Mutating an antibody Fv against a Thermodesulfobium peptidase S24 and S26 domain protein

The target, a peptidase S24 and S26 domain protein from Thermodesulfobium: MQRTGFPSPARNYEKLDLDFNKLLIDSPSSTFFFKTKRDYKELGLKNGDIIIVDRSKNPKKSVLSVVLLDGRLTIKDTSDIKPETEIFGKITYVIRKL

The starting Fv, with each chain numbered sequentially: VH: QVQLQQSGAEVKKPGESLKISCEASGYISTDDWIGWVRQMPGKGLEWMGIIYPGDSLTRYSPPFQGQVTITADRSITTAYLEWSSLKASDTAMYYCARRDIFSRYGKWDPWGQGTLVTVSS VL: DIQMTQSPDSLAVSLGERATINCESSQTLSVNAFGINPLAWYQQKPGQPPKLLISWNVELASGVPDRFSGSGSGTSFTLTISSLQAEDVAVYYCQQILSRVRTFGQGTRLEIK

Co-folded model of the target and the binder:
């Protein structure tokens, strides 16, 4: 029997009909992807991790966020914020290639 | 709903000390920051410094380092701006503002109504 | 310190017309390849404290009408009021929030023509 056109999304994930864009992105215009350039050992992040930031979500105390500190973007738990820090957005996912 | 109420206008002479206040009239978290902004007559806005009332940590913009002291009252959500010896060049409107450190906006809101300080002989 | 220079110093615009205010920084405010610009715009009406209009260059603060918008990147930024209203008469300030000093521009006075 035929089949023409695009394979179903299920071919990407055996047994699951997943679409990672739908799974990971609630608000596309407010979502940013960053790759870490060092380990953040106290936060459980390793160099090369992909972090997904959603600026449509308000961070809360004790969440991981991308912040602006000393002219640079970095990652902090919001419970460890200095007075000069500006919060860019809340980290919603970490993706790690093994 | 937080509102910031500043102390009233002051008329002082050079060399006198002064302490003006900024009091929250609602619940604010000890995790909020209070900042001070100077506006000299006919001039723009100048960021002076900030205090984190929870542990009294302060940061000053360089022109104001050592020129004023920012403090806060641990038992109530009141911040202070203090001069040990006023100069005529300290004549200005002074605003305080609150920042919610957990907002992604870094939003300074609300602002106090301002305190006019006039220093003249 | 990062210096912020606004132009023009004053501007007169007819009701319902577009108003454009420019802000230039002495160094780039972009913090990465995505063009993230830590810049804010404030409105100050006579006898009132400043009011936040826009944060992070493009993000309208709560309660700000959508006729206000921010644009630009790097060292050049623009505040646009798409259709001027009488209540928009004010002085407008840009502010960089990249560095600890958080410098304001000198202000632009907006009036009805």
């Amino acid at each position: 029997m035929q089949r023409t056109g695009f394979p179903s999304p299920a071919r990407n994930y055996e047994k699951l009909d997943l679409d990672f864009n739908k799974l990971l992105i609630d608000s596309p215009s407010s979502t940013f992807f960053f790759k870490t350039k060092r380990d953040y050992k106290e936060l459980g992040l390793k160099n090369g991790d992909i972090i997904i930031v959603d600026r449509s979500k308000n961070p809360k105390k004790s969440v991981l966020s991308v912040v602006l500190l000393d002219g640079r973007l970095t990652i902090k738990d919001t419970s460890d914020i200095k007075p000069e820090t500006e919060i860019f957005g809340k980290i919603t996912y970490v993706i790690r290639k093994l | 709903q937080v509102q910031l109420q500043q102390s009233g206008a002051e008329v002082k002479k050079p060399g006198e000390s002064l302490k003006i206040s900024c009091e929250a009239s609602g619940y604010i978290s000890t995790d909020d920051w209070i900042g001070w902004v100077r506006q000299m007559p006919g001039k723009g806005l100048e960021w002076m410094g900030i205090i984190y009332p929870g542990d009294s940590l302060t940061r000053y913009s360089p022109p104001f380092q050592g020129q004023v002291t920012i403090t806060a009252d641990r038992s109530i959500t009141t911040a202070y701006l203090e001069w040990s010896s006023l100069k005529a060049s300290d004549t200005a409107m002074y605003y305080c503002a609150r920042r919610d450190i957990f907002s992604r906006y870094g939003k300074w809101d609300p602002w106090g109504q301002g305190t006019l300080v006039t220093v003249s002989s | 310190d990062i210096q912020m220079t606004q132009s023009p110093d004053s501007l007169a615009v007819s009701l319902g017309e577009r108003a454009t205010i420019n802000c230039e920084s002495s160094q780039t405010l972009s913090v990465n390849a995505f063009g993230i610009n830590p810049l804010a715009w404030y409105q100050q009406k006579p006898g009132q404290p400043p009011k936040l209009l826009i944060s992070w260059n493009v993000e309208l603060a709560s309660g700000v009408p959508d006729r206000f918008s921010g644009s630009g990147s790097g060292t050049s930024f623009t505040l646009t009021i798409s259709s001027l209203q009488a209540e928009d008469v004010a002085v407008y300030y840009c502010q960089q929030i990249l560095s600890r000093v958080r410098t304001f521009g000198q202000g632009t006075r907006l009036e009805i023509k």

All structures and binding outcomes here are computer predictions, not measurements.

The first variant carries light-chain I97F and L98F in CDR-L3, where Ile97 packs against target Glu86 and Leu98 against Leu68 and Gly71. Against the target, this form is predicted to perform better than the starting Fv. Phe97 still meets Glu86, while Phe98 gives up Leu68 but forms a main-chain hydrogen bond with Gly71. The larger rings may seat the loop more snugly. Both mutations are kept, making this the current lead.

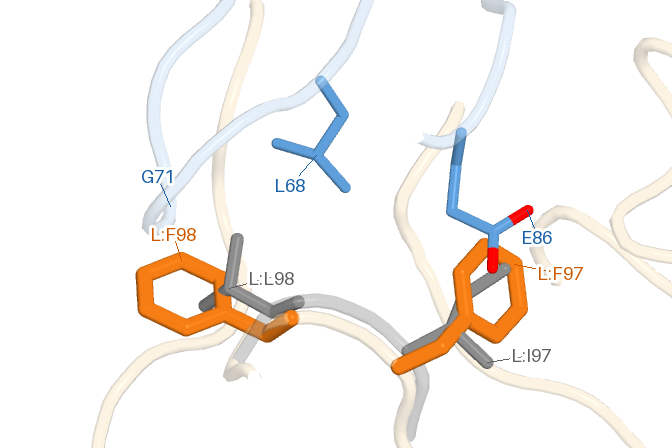
Light-chain I97F and L98F beside target Leu68, Gly71 and Glu86, with old side chains gray, new ones orange and target residues blue. In every panel, a dashed line is a polar contact in that particular model; the description keeps to bonds found in a majority of the models.

Next come heavy-chain W33Y and R104P. Trp33, in CDR-H1, rests on target Pro83; Arg104, in CDR-H3, packs against Arg55 and Ile87 and hydrogen-bonds to Arg55 and Asn58. The predicted effect is a looser hold than the current lead's. Tyr33 keeps Pro83 and bonds to the Lys82 backbone, but Pro104 loses the Asn58 bond and the packing on Arg55. Proline, short and lacking a backbone NH, may suit this polar loop poorly.

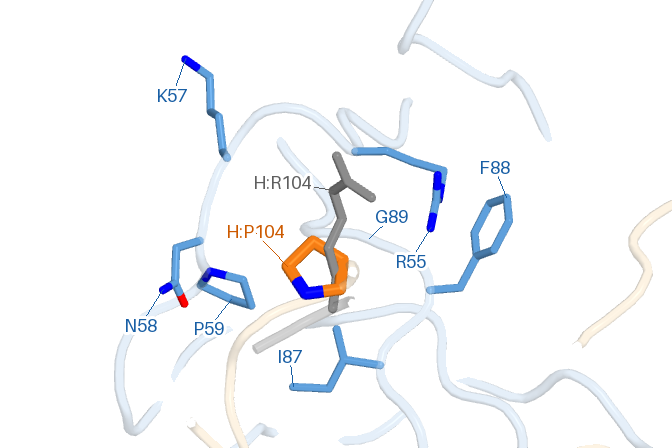
Heavy-chain R104P near target Arg55, Asn58 and Ile87.

Heavy-chain W33L, at the Pro83 contact, is paired with light-chain W56F in CDR-L2, where Trp56 lies against target Leu68 and Phe88. With these mutations, the Fv is expected to bind less tightly than the current lead. Leu33 retains Pro83, whereas Phe56 touches Arg55 and Phe88 but leaves Leu68. The smaller ring may be unable to span this hydrophobic patch.

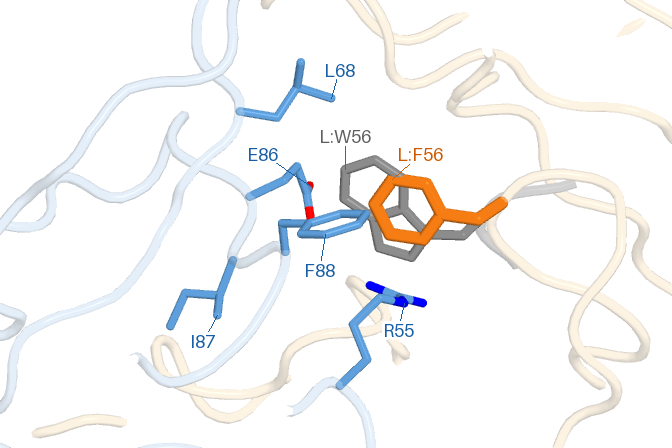
Light-chain W56F near target Arg55, Leu68 and Phe88.

Light-chain E59L and R102I replace two charged residues: Glu59 forms a salt bridge with target Arg55, and Arg102 with Glu86. The Fv bearing them is predicted to stick far less well than the current lead. Leu59 only grazes Arg55, and Ile102 has no stable partner. Hydrophobic side chains cannot compensate the target's charges, which probably explains the drop, although each mutation's share is unknown.

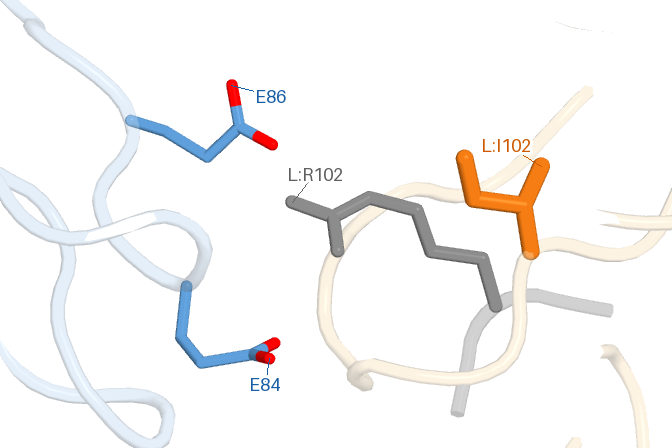
Light-chain R102I near target Glu84 and Glu86.

Another light-chain variant combines V31M and R100Y. Val31, in CDR-L1, contacts target Leu68 and Leu73, while Arg100, in CDR-L3, pairs with Asp70 and leans on Glu84. After these mutations, the modelled Fv holds on more loosely than the current lead does. Met31 reaches the same leucines, and Tyr100 stays against Glu84 but exchanges the Asp70 salt bridge for a backbone hydrogen bond. Losing a positive charge between acidic residues is a plausible cause.

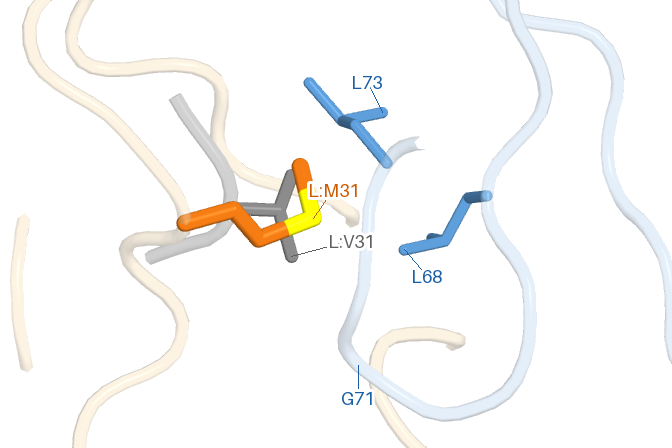
Light-chain V31M near target Leu68, Gly71 and Leu73.

Heavy-chain W33L returns, now with R59N in CDR-H2 of the same chain. Trp33 covers target Pro83, and Arg59 forms a salt bridge with Glu84. If tested, this variant is expected to come out about level with the current lead, which stays in place. Leu33 again packs on Pro83, while Asn59 scarcely reaches Glu84. Both the indole and this salt bridge seem dispensable, suggesting that light-chain W56F was the costlier partner when W33L appeared before.

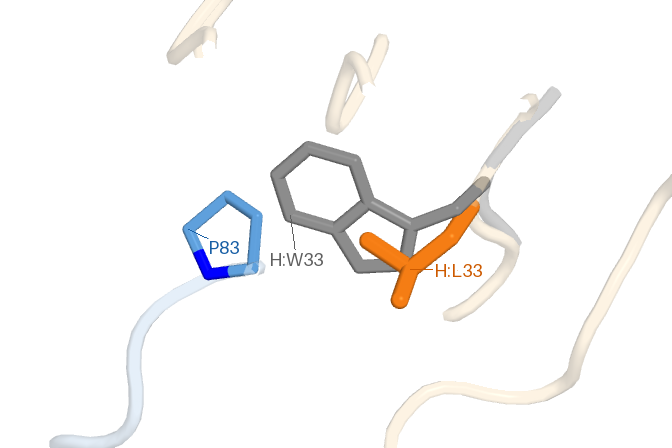
Heavy-chain W33L beside target Pro83.

Heavy-chain S103Y changes a CDR-H3 residue that only brushes target Asn58 and Ile87, and light-chain F34L changes a CDR-L1 ring that packs against the target's Phe32 and Phe34. This form is predicted to perform worse than the current lead. Tyr103 adds no substantial contact, and Leu34 keeps target Phe34 but loses Phe32. Poorer coverage of the aromatic strand may contribute, though the Phe32 contact also vanishes in the preceding variant at no apparent cost.

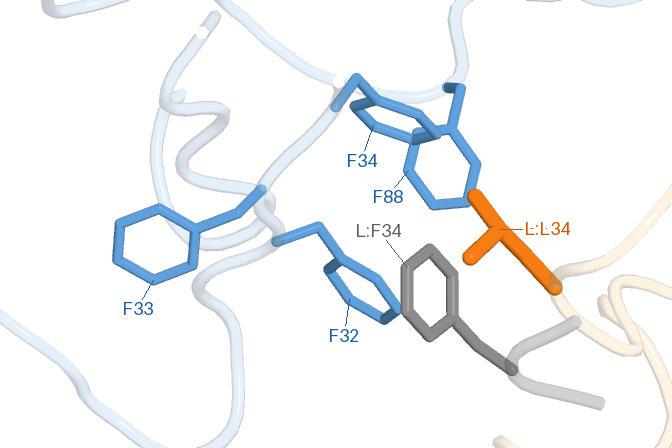
Light-chain F34L near target Phe32, Phe34 and Phe88.

Heavy-chain I101N comes with light-chain F97L. Ile101, in CDR-H3, touches target Ile81, and Phe97 lies against Glu86. The computed effect is a far looser hold than the current lead's. No reliable binding arrangement emerges, so there are no new contacts to read. A polar amide may be a poor neighbor for Ile81, and leucine may fill position 97 less well, but the effects cannot be separated.

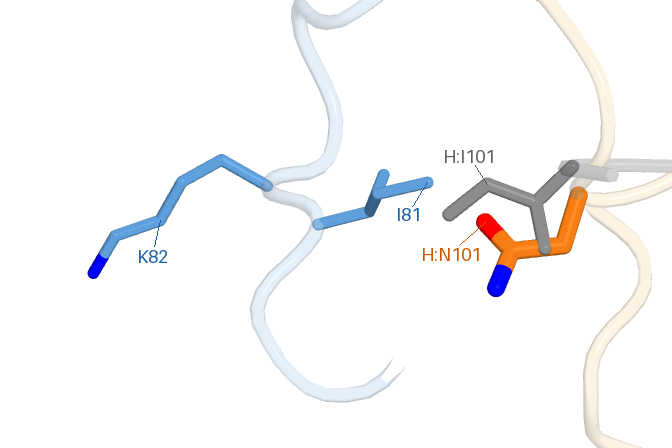
Heavy-chain I101N, overlaid on the earlier design's pose, near target Ile81 and Lys82.

Heavy-chain R59E and R99V replace the arginines paired with target Glu84 and Glu86, respectively; Arg99, in CDR-H3, also bonds to the Thr85 backbone. With these mutations, the Fv is expected to bind far less tightly than the current lead. Its placement on the target becomes uncertain. Since asparagine is tolerated at position 59, the likelier causes are repulsion between Glu59 and target Glu84, the loss of Arg99, or both.

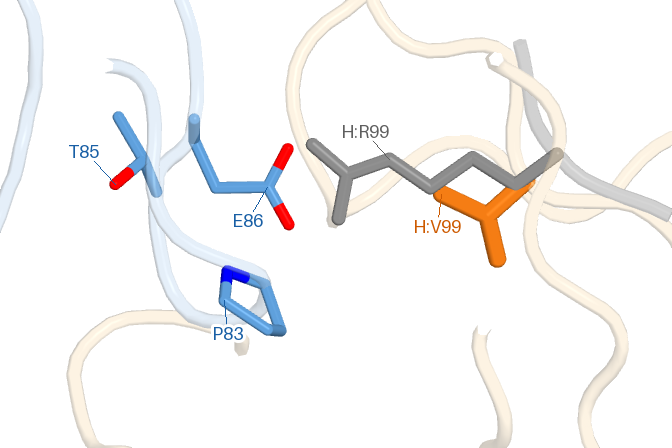
Heavy-chain R99V, overlaid on the earlier design's pose, near target Pro83, Thr85 and Glu86.

In light-chain P38V and F97Y, the residues replaced are CDR-L1 Pro38, which contacts target Leu68, and Phe97, which contacts Glu86. The Fv bearing this pair is predicted to stick far less well than the current lead. Both new residues keep the same partners, so the contacts do not explain the result. Proline may be needed to shape the loop, or the tyrosine hydroxyl may be hard to accommodate.

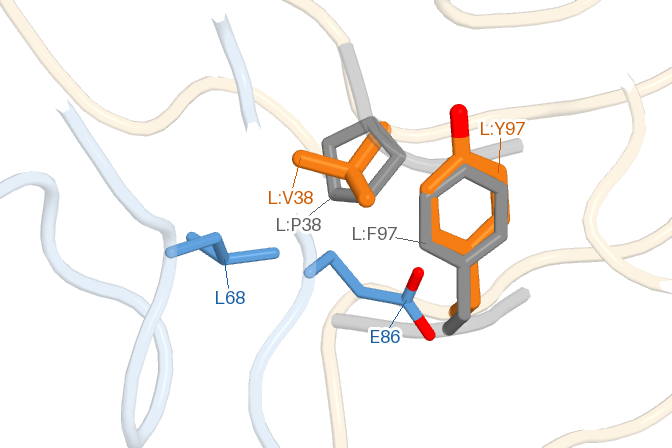
Light-chain P38V and F97Y beside target Leu68 and Glu86.

Heavy-chain R104K and light-chain F98Y alter the arginine lying along target Arg55, Asn58 and Ile87 and the ring resting on Gly71. After these mutations, the Fv is predicted to hold on about as tightly as the current lead, and neither is adopted. Lys104 preserves the hydrogen bonds to Arg55 and Asn58 and packs on Ser56 instead of Ile87. Tyr98 stays on Gly71 without the main-chain bond. Similar size and chemistry apparently suffice at both positions.

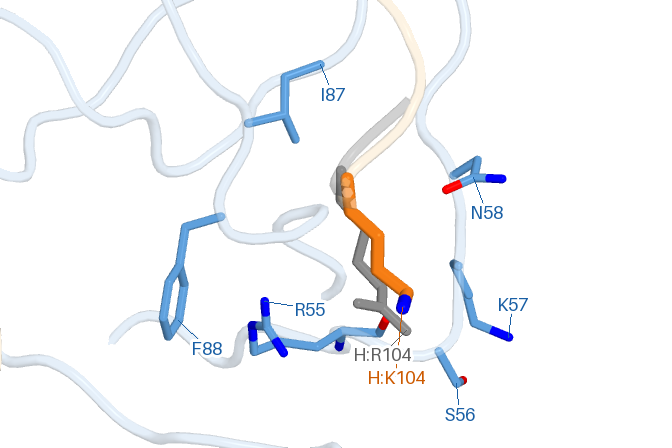
Heavy-chain R104K near target Arg55, Ser56, Asn58 and Ile87.

Heavy-chain I101F and light-chain W56H change the residues that meet target Ile81 and the Leu68–Phe88 patch, respectively. In a test, this variant is expected to fall far behind the current lead. It has no dependable modelled orientation. Histidine is smaller and more polar than tryptophan and probably covers the patch poorly, while phenylalanine may be too bulky at position 101.

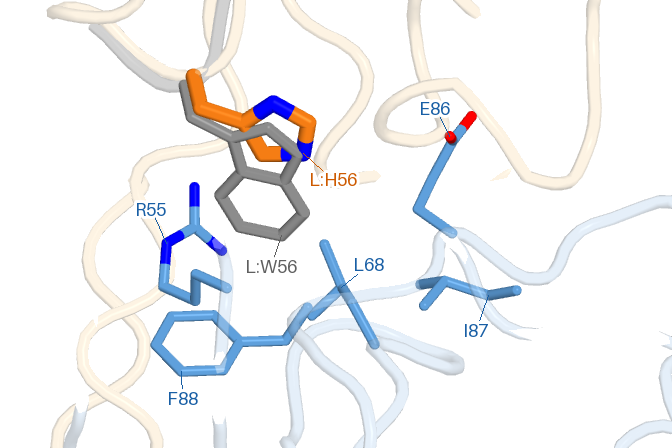
Light-chain W56H, overlaid on the earlier design's pose, near target Arg55, Leu68 and Phe88.

Heavy-chain S103D is combined with light-chain A33V. Ser103 skims target Asn58 and Ile87, and Ala33, in CDR-L1, makes no lasting contact. Against the target, this form is predicted to perform better than the current lead. Neither new residue gains a partner, but heavy-chain Arg104 adds a hydrogen bond to the Ser56 backbone, packs on Lys57 and no longer brings its charge close to Arg55. The benefit may be indirect, with Asp103 helping to position its neighbor on this basic loop or Val33 steadying CDR-L1. Both mutations join the current lead.

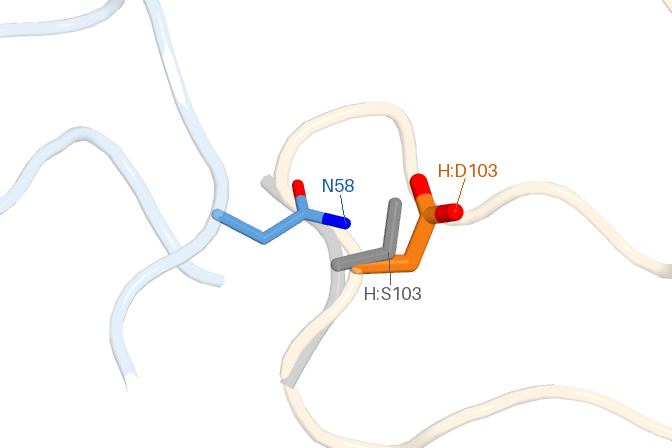
Heavy-chain S103D near target Asn58.

Light-chain E59Q and R102N put neutral amides in place of the residues that form salt bridges with target Arg55 and Glu86. The predicted effect is a far looser hold than the current lead's. The model yields no trustworthy arrangement of the complex. As both hydrophobic and polar replacements fare badly here, charge itself probably matters at one or both positions.

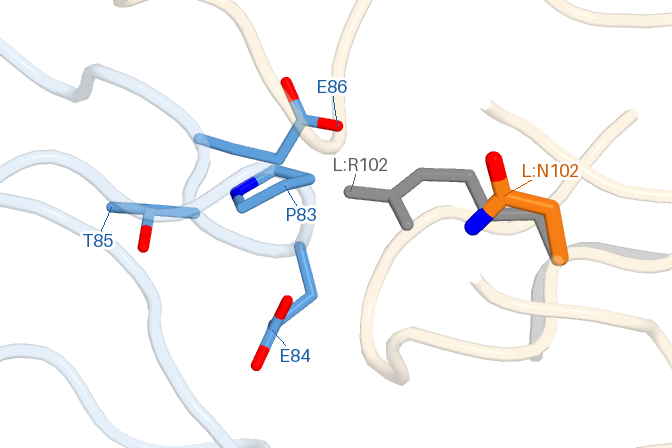
Light-chain R102N, overlaid on the earlier design's pose, near target Glu84 and Glu86.

Heavy-chain W33V and F102Y change the tryptophan on target Pro83 and the CDR-H3 phenylalanine against Lys61 and Thr78. With these mutations, the Fv is expected to bind about as tightly as the current lead, which is retained. Val33 keeps Pro83, and Tyr102 adds packing on Ile81 and a hydrogen bond to the Thr78 backbone. Heavy-chain Arg99 trades its Glu86 salt bridge for a bond to the Pro83 backbone, so gains and losses may cancel.

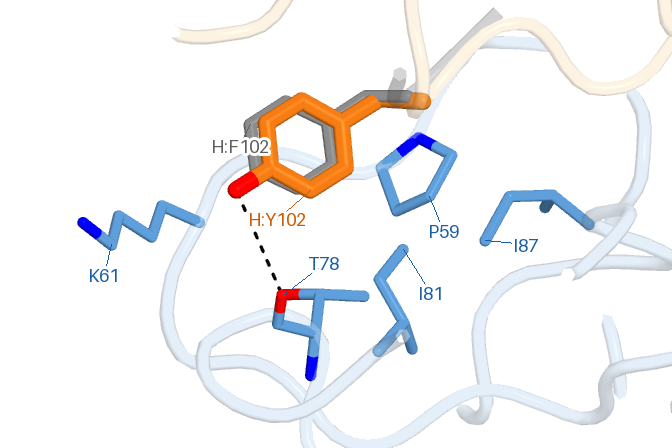
Heavy-chain F102Y near target Lys61, Thr78 and Ile81.

Heavy-chain D103N accompanies light-chain I36G. Asp103 lightly touches target Asn58 and Ile87, while Ile36, in CDR-L1, packs against Phe32 and Phe88. The Fv bearing these mutations is predicted to stick far less well than the current lead. Gly36 loses both aromatic partners, and Asn103 only grazes Asn58. Heavy-chain Arg104 gives up Ser56 and Lys57 and again brings its charge near Arg55, consistent with a positioning role for Asp103. Lost hydrophobic packing and lost charge may both contribute.

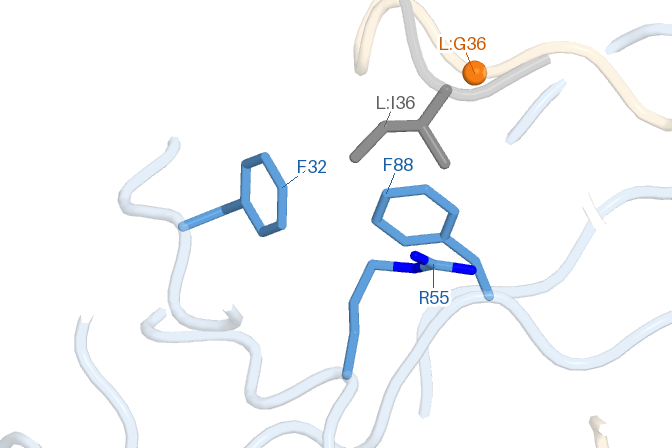
Light-chain I36G near target Phe32, Arg55 and Phe88.

The best design overall carries heavy-chain S103D and light-chain A33V, I97F and L98F. It is predicted to bind far better than the starting Fv, with moderate confidence in the modelled interface.

Its sequence is: VH: QVQLQQSGAEVKKPGESLKISCEASGYISTDDWIGWVRQMPGKGLEWMGIIYPGDSLTRYSPPFQGQVTITADRSITTAYLEWSSLKASDTAMYYCARRDIFDRYGKWDPWGQGTLVTVSS VL: DIQMTQSPDSLAVSLGERATINCESSQTLSVNVFGINPLAWYQQKPGQPPKLLISWNVELASGVPDRFSGSGSGTSFTLTISSLQAEDVAVYYCQQFFSRVRTFGQGTRLEIK

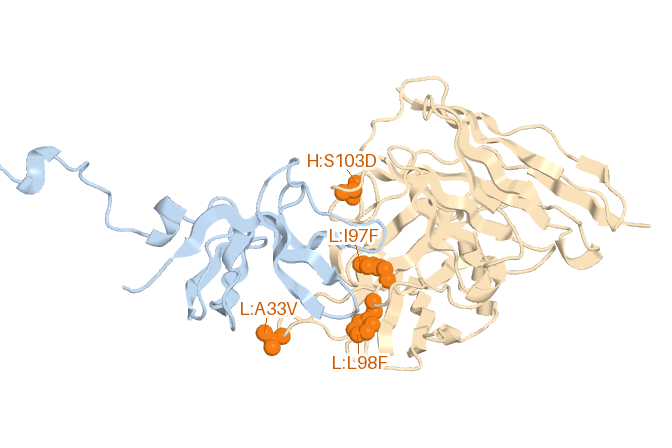
The final complex, with the target pale blue, the Fv pale orange and side chains that differ from the start as orange spheres.

Because the mutations come in pairs, the preferences of single positions remain inferences. Over the target's hydrophobic strands, around Phe32, Phe34, Leu68 and Phe88, the predictions favor substantial nonpolar side chains: light-chain Phe34, Ile36 and Trp56, with Pro38 preserved. They also favor light-chain Phe97 against Glu86, an aromatic residue at light-chain 98 over Gly71, and heavy-chain Ile101.

Around this patch, the predictions favor complementary charges: light-chain Glu59 opposite target Arg55, and light-chain Arg100 and Arg102 and heavy-chain Arg99 facing Asp70, Glu84 and Glu86. The target loop from Arg55 to Asn58 suits a long hydrogen-bonding arginine or lysine at heavy-chain 104, with Asp103 favored in combination with light-chain Val33. Heavy-chain 33 tolerates smaller hydrophobic residues over Pro83, and heavy-chain 102 accepts either phenylalanine or tyrosine. The changes to avoid are shrinking the light-chain side chains over the hydrophobic patch, neutralizing the light-chain salt bridges, placing an acid opposite target Glu84, and putting proline at heavy-chain 104.